Side-chain substitutions in a minibinder against a bacterial SRPBCC family protein

Target sequence: MADRLTFSASVQVRAAAADAFALVSDLRRKARLNPNIEVIRVELLGEEPVREGSMFAHRFRKGPRIVEYRSRCVRFEPPRLFVSLGETDPPFEVRVTVEPTPAGCRLTQEETVEATPALLDALDPAPAGGTGLGEMMRWLSLFPGGRRLGTELGAHQRERVARRLSEELRQWLEAIRQHLEPGGACGQDRGDT

Starting sequence of the 63-residue minibinder: DDDDDDDKVIIVHAVDDNFVIIKKGKKIYIILRVDGGLKVEKISEEEFEEILKNYPVEIVESQ

The predicted pose of the binder on its target:
Amino acid sequence: MADRLTFSASVQVRAAAADAFALVSDLRRKARLNPNIEVIRVELLGEEPVREGSMFAHRFRKGPRIVEYRSRCVRFEPPRLFVSLGETDPPFEVRVTVEPTPAGCRLTQEETVEATPALLDALDPAPAGGTGLGEMMRWLSLFPGGRRLGTELGAHQRERVARRLSEELRQWLEAIRQHLEPGGACGQDRGDT
Amino acid sequence: DDDDDDDKVIIVHAVDDNFVIIKKGKKIYIILRVDGGLKVEKISEEEFEEILKNYPVEIVESQ
């Protein structure tokens, strides 16, 4: 079993599965709905339309850092399944499923991060210390494969960290839902300039 | 690596929750939540000091 760190959230959407799928599989549109990042640019590398094999170049700001990476669509099964791999360190996978329901669809996103040597070294515990170490472990212990942490995080600490990261993903899915549902916010045409 | 078994760890939390920095002697990592995963970067001492000067943080020292 590979060491992996997984986050997941779902939202019910009163919109057709095909409309939800079209949005979430076009990362240029999807990324701009994330309230927790500042998108500078997301570009499709290659030709329209988005399909299996499509690559995107991502550029966004996170605090004092500008983050750049590429992603590649490895599964494209409209209107139900979109899987993308992020070419970062550590690498990650985003799996999006869209399930039709009587009132519209259920949108589920699962994010999986590979536990690379760099991530594991960063998470490797230091000698027991102040409360700050506990807070750092709280942030990082959402990862099911977070070996080498060295601290015995309690179930309550793990639940709190899991809740926080799931909350951020839920916020993103909620913004997507609001965009898709009738009377939602207008689409954003803030193009690259 | 040439330290005398000093295991000091410094943890830096961005006040706005945008990053965590973990300094383990000469190894300095910044961990960022990205849209789909995490990004771990090794940064230099110079970059670390620049971030501390320009970005609101809370610092915790393990010892």
């Amino acid at each position: 079993m590979a060491d992996r760190l997984t986050f997941s959230a779902s939202v019910q959407v009163r919109a057709a599965a095909a409309d939800a799928f079209a949005l979430v599989s076009d990362l240029r549109r999807k990324a701009r709905l994330n309230p927790n990042i500042e998108v500078i640019r997301v570009e499709l590398l290659g030709e329209e339309p988005v399909r299996e094999g499509s690559m995107f170049a991502h550029r966004f700001r996170k605090g004092p850092r500008i983050v750049e990476y590429r992603s590649r669509c490895v599964r494209f099964e409209p209107p139900r399944l979109f899987v993308s791999l992020g070419e970062t360190d550590p690498p990650f996978e985003v799996r999006v499923t869209v399930e039709p329901t009587p009132a519209g669809c259920r949108l589920t996103q699962e994010e999986t991060v590979e536990a690379t040597p760099a991530l594991l070294d960063a998470l490797d515990p230091a000698p027991a210390g102040g409360t700050g170490l506990g807070e750092m472990m709280r942030w990082l212990s959402l990862f099911p494969g977070g070996r080498r942490l060295g601290t015995e995080l309690g179930a309550h600490q793990r639940e709190r960290v899991a809740r926080r990261l799931s909350e951020e993903l839920r916020q993103w899915l909620e913004a997507i839902r609001q965009h898709l549902e009738p009377g939602g916010a207008c689409g954003q045409d803030r193009g690259d300039t | 690596d040439d330290d005398d078994d000093d295991d000091k760890v410094i943890i830096v939390h961005a006040v706005d929750d945008n990053f965590v920095i973990i300094k383990k002697g000469k190894k300095i990592y910044i961990i960022l939540r990205v849209d789909g995963g995490l990004k771990v970067e090794k940064i230099s001492e110079e970059e670390f000091e620049e971030i501390l000067k320009n970005y609101p943080v809370e610092i915790v020292e393990s010892q």

The starting design lies across the target's K62–R65 segment, a largely nonpolar surface formed by I37, F60, V67, Y69, F92 and W172, and a helix carrying L119, D121 and A122. All structures and binding changes described here are computed by a model, not measured. Each round alters the working design, the best so far. Substituted residues belong to the binder, and the partners they touch belong to the target.

Round 1 tests D7S and D35W. D7 rests on target P127, while D35 lies against I37 and W172 and hydrogen-bonds to Y69. Of the two designs, the better predicted binder is the starting one, by far, and it is kept. The variant has no reliable pose; tryptophan may be too bulky at position 35.

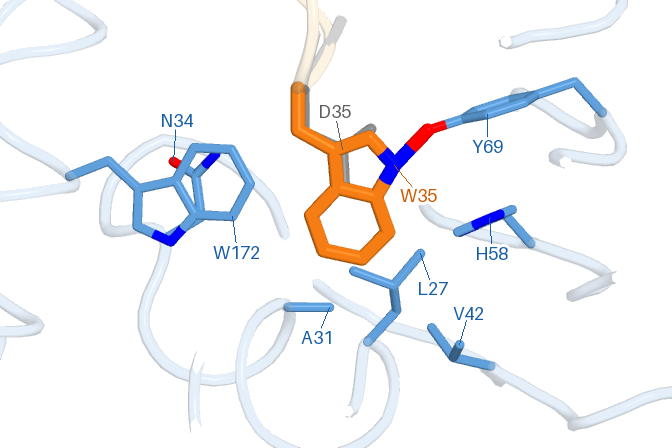
D35W, with the old side chain in gray, the new one in orange, and target residues including N34, Y69 and W172 in blue. These views use one predicted model apiece and draw its polar contacts as dashes; the text follows the consensus of the predictions, so the two can differ.

Round 2 combines D6E, N18S and R33W. D6 has no lasting contact, N18 lies on target K62 and G63, and R33 forms salt bridges with E111 and E168. The set is classified as affinity-enhancing in the prediction and becomes the working design. W33 keeps the backbone hydrogen bond to target K62 and settles against V161, R164, L165 and E168, while E6 and S18 only graze the target. Binder H13 also gains a hydrogen bond to target R160. Burying the indole against a helix plausibly outweighs the lost salt bridges, although its effect is not isolated.

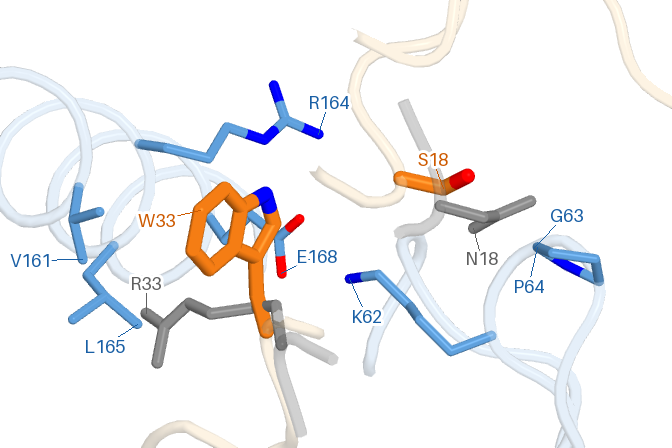
R33W and N18S with target K62, G63, V161, R164, L165 and E168.

Round 3 introduces K27F, I30L and V40W. K27 pairs with target D121, I30 rests on R65, and V40 contacts P90, A118 and L119. Predicted association is strongly disfavored relative to the working design, which stays. No dependable placement emerges. Losing the charge pair or crowding the space around valine could be responsible.

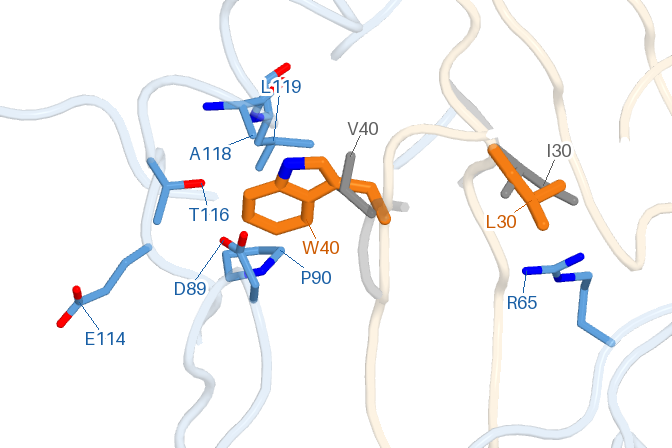
V40W and I30L with target R65, P90, A118 and L119.

Round 4 makes I11L and K27E, where I11 touches target Q157 and K27 again pairs with D121. Modelled recognition of the target is much poorer, and the variant is dropped. The binder adopts a different pose, with L11 on target F143 and E27 on W139. Repulsion between the new glutamate and target D121 may destabilize the original arrangement.

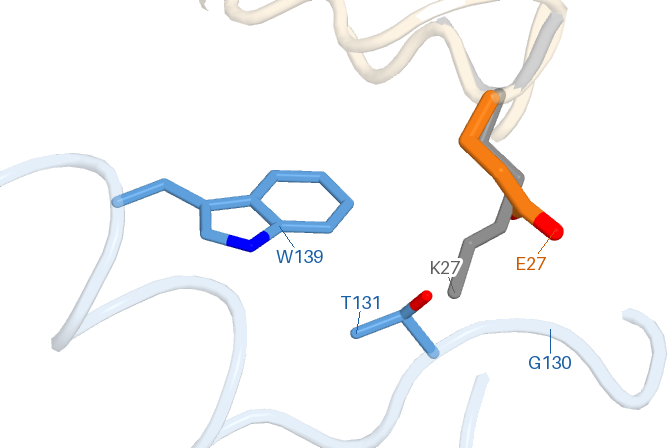
K27E with target G130, T131 and W139.

Round 5 tests D7G, K24L and G25K. D7 sits near target E135 and pairs with R138, and G25 brushes A128. K24 forms a salt bridge with target D121 and hydrogen bonds to the backbone of D121, D124 and A126. The working design is by far the better predicted binder and remains. The variant's position is uncertain, perhaps because leucine can make none of the lysine's polar contacts.

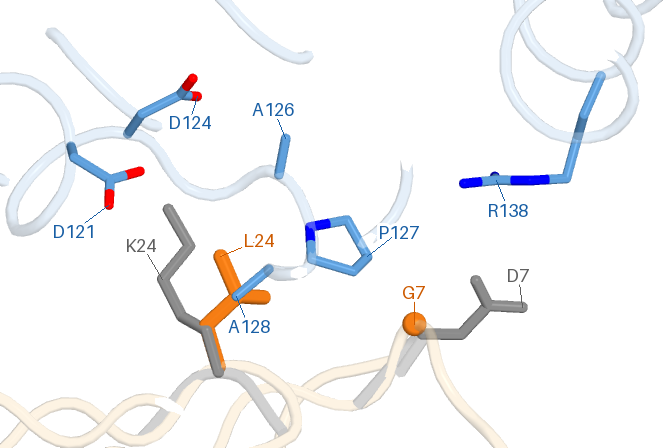
K24L and D7G with target D121, D124, A126 and R138.

Round 6 combines I22E, L32S and L38I. I22 grazes target A122, L32 lies along K62 and R65, and L38 nestles among V113, L119, V161 and L165. The set is predicted to be strongly affinity-reducing and is discarded. The model finds no convincing pose. Two nonpolar side chains become polar and a third changes its branching, so disrupted packing is a likely cause.

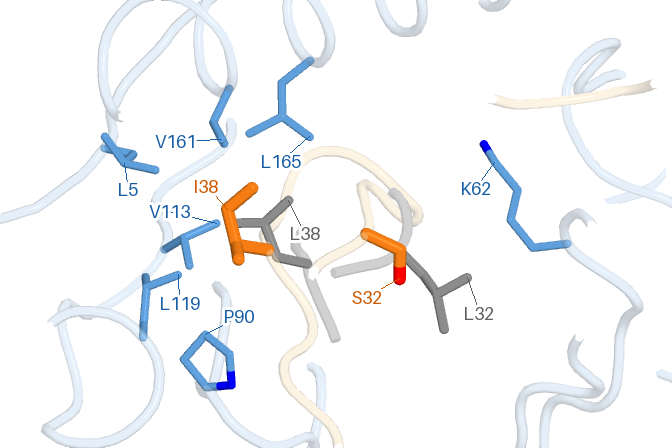
L38I and L32S with target K62, V113, L119, V161 and L165.

Round 7 introduces D7M, D16W and G36L. D7 pairs with target R138, D16 skims R164, and G36 lightly touches F92, E93, V94, E111 and W172. Computed association is heavily disfavored, leaving the working design unchanged. The variant cannot be placed with confidence. A glycine with so many neighbors may have no room for a side chain.

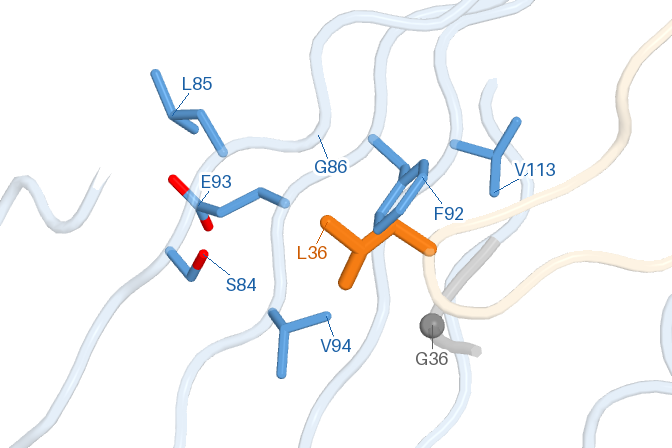
G36L with target F92, E93, V94 and V113.

Round 8 makes E6D, D35H and K39Q. E6 brushes target P127 and A128, D35 contacts I37, F60, Y69 and W172, and K39 rests on V67. Predicted recognition is far poorer, and none of the three is kept. No trustworthy pose results. A rigid ring may fit position 35 badly, but the change at 39 could also contribute.

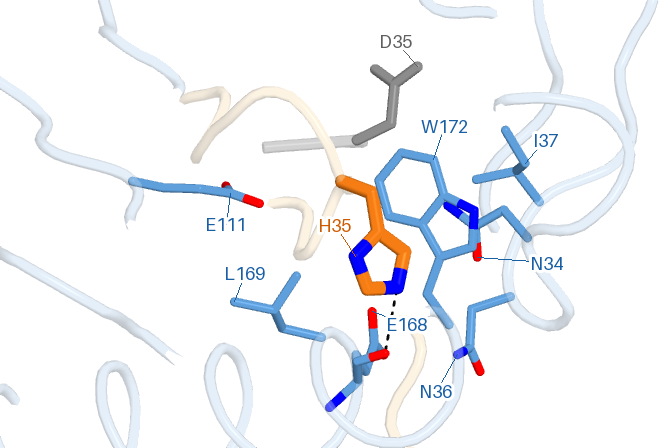
D35H with target N34, I37, E168 and W172.

Round 9 pairs I30L with D35Q. I30 lies on target R65, and D35 sits against I37, F60 and W172 while hydrogen-bonding to Y69. The better predicted binder is the variant, which becomes the working design. L30 now reaches target P64 as well as R65. Q35 gives up the Y69 bond but adds contact with A31, and binder E58 gains a salt bridge to target R160. A flexible, neutral amide may suit this mostly nonpolar pocket better than a charge or the rings tried earlier. The presence of I30L here also suggests that it was not the main problem in round 3.

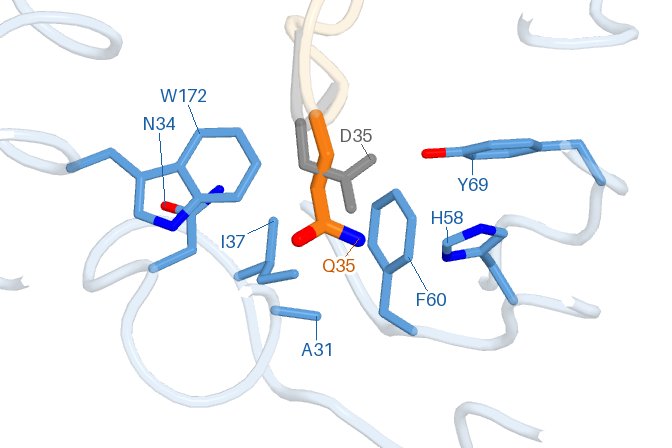
D35Q with target A31, I37, F60, Y69 and W172.

Round 10 tests I22K, L32I and E41K. I22 contacts target A122, L32 lies along K62 and R65, and E41 pairs with R65. The prediction classes the set as sharply affinity-reducing, so the working design stands. The pose is unresolved. Placing a positive charge beside target R65 is one plausible cause.

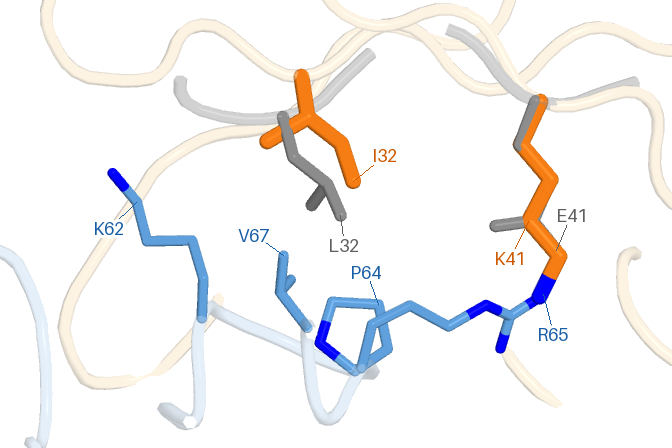
L32I and E41K with target K62, P64, R65 and V67.

Round 11 combines D7F, Y55E and E61R. D7 and E61 only graze target P127 and L153, respectively, whereas Y55 covers G63 and P64. Modelled association is strongly disfavored, and the variant is set aside. F7 has no persistent partner, R61 still grazes target L153, and E55 retains only P64. Losing aromatic cover over this loop may matter, though such small contact changes do not fully explain the drop.

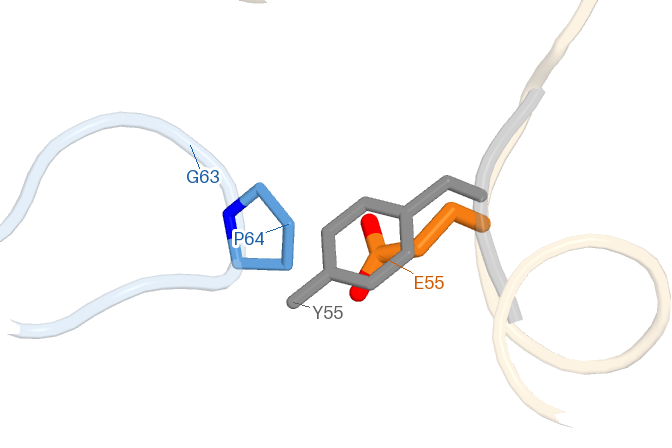
Y55E with target G63 and P64.

Round 12 introduces I22L, K24Q and E58D. I22 rests on target A122, K24 binds the side chain of D121 and the backbone of D121 and A126, and E58 pairs with R160. Computed recognition is much poorer, and the working design is retained. No reliable arrangement is found. Although the changes look mild, glutamine lacks the lysine's charge and aspartate has less reach, so two salt bridges may be lost.

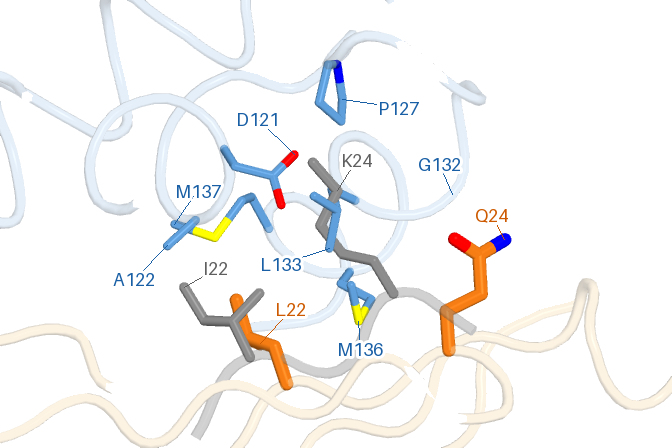
K24Q and I22L with target D121, A122 and P127.

Round 13 makes D7N, V34G and K39W. D7 brushes target P127, V34 contacts F60 and F92, and K39 touches V67. The variant is the better predicted binder and takes over as the working design. W39 spreads across target F60, V67, Y69, T88 and F92, while G34 only skims I37 and F60 and N7 has no steady partner. Removing valine probably makes room for the indole on this aromatic patch, so the two changes may depend on each other. Binder W33 gains a hydrogen bond to target E168. The gain comes despite the loss of Q35 packing on target W172 and of backbone hydrogen bonds from binder D17 and V40.

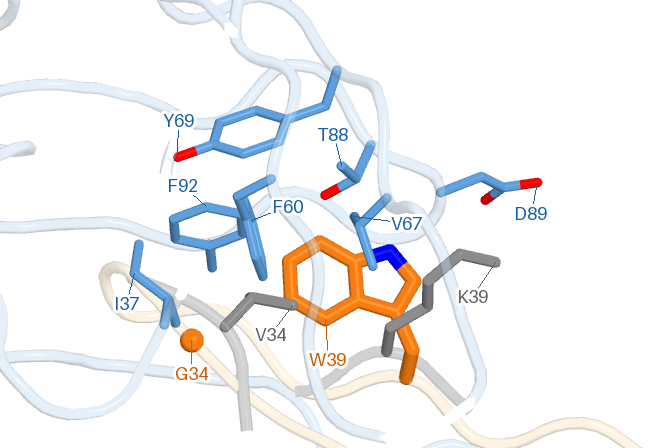
K39W and V34G with target I37, F60, V67, Y69, T88 and F92.

Round 14 tests D17N and S62I. D17 lightly touches target K62, R164 and E168, and binder S62 has no lasting contact. The pair is predicted to be affinity-neutral and is not adopted. N17 rests on target R164, and I62 reaches G150 and L153. These contacts seem too peripheral to add much.

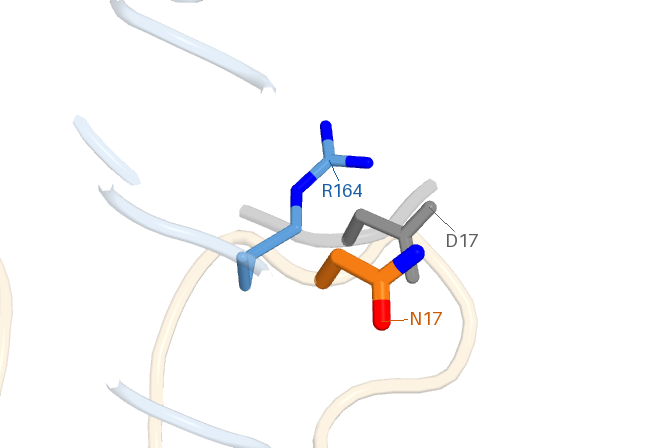
D17N with target R164.

Round 15 combines E6I, Y29R and L30V. E6 has no stable partner, Y29 hydrogen-bonds to target D121 and lies over D121 and A122, and L30 contacts P64 and R65. Predicted association is heavily disfavored, and the working design holds. The variant has no well-defined pose. Arginine could pair with target D121 but may not replace the ring's packing, and valine shortens the reach toward P64.

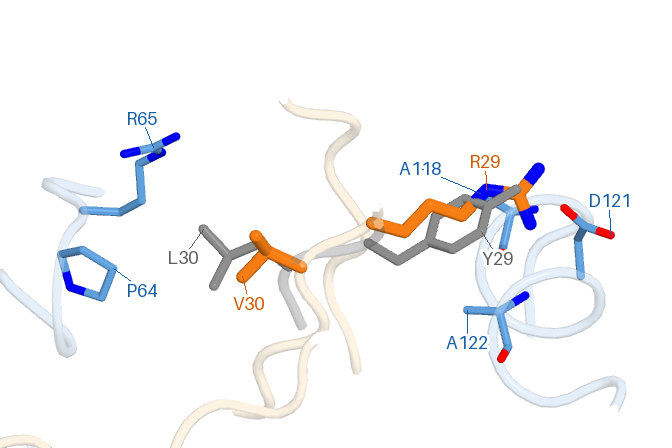
Y29R and L30V with target P64, R65, A118, D121 and A122.

The best design overall carries the substitutions of rounds 2, 9 and 13. It has a confidently modelled interface and is predicted to bind far better than the starting design.

Final sequence: DDDDDENKVIIVHAVDDSFVIIKKGKKIYLILWGQGGLWVEKISEEEFEEILKNYPVEIVESQ

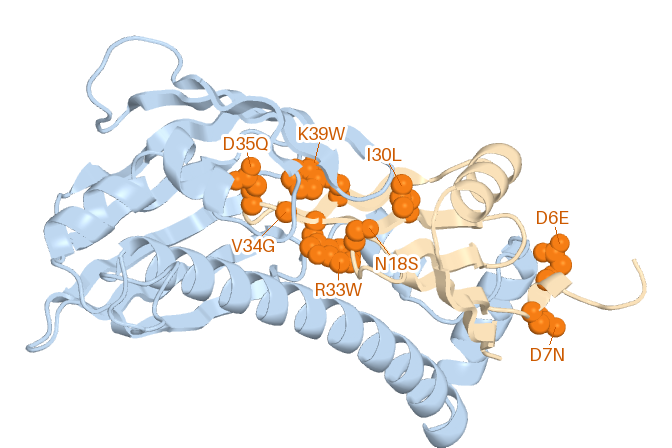
The final complex, with the target in pale blue, the binder in pale orange and side chains that differ from the start as orange spheres.

Because every round changes several residues, preferences at single positions remain inferences. The predictions favor two large aromatic anchors on the binder: W33 against the target's R164–E168 helix, and W39, accompanied by glycine at 34, on the patch around target F60, Y69 and F92. They also favor a neutral, flexible side chain at 35, aliphatic packing from binder I22, L30, L32, L38 and V40, and tyrosines at 29 and 55. Charges are best kept complementary, with binder K24 and K27 facing target D121 and binder E41 and E47 facing target R65. Designs fare poorly in the model when they remove or reverse these charge pairs, put rings at 35, add bulk at 36 or 40, or replace the packing residues, sometimes even with isomers. Extra peripheral contacts at 17 and 62 bring no predicted benefit.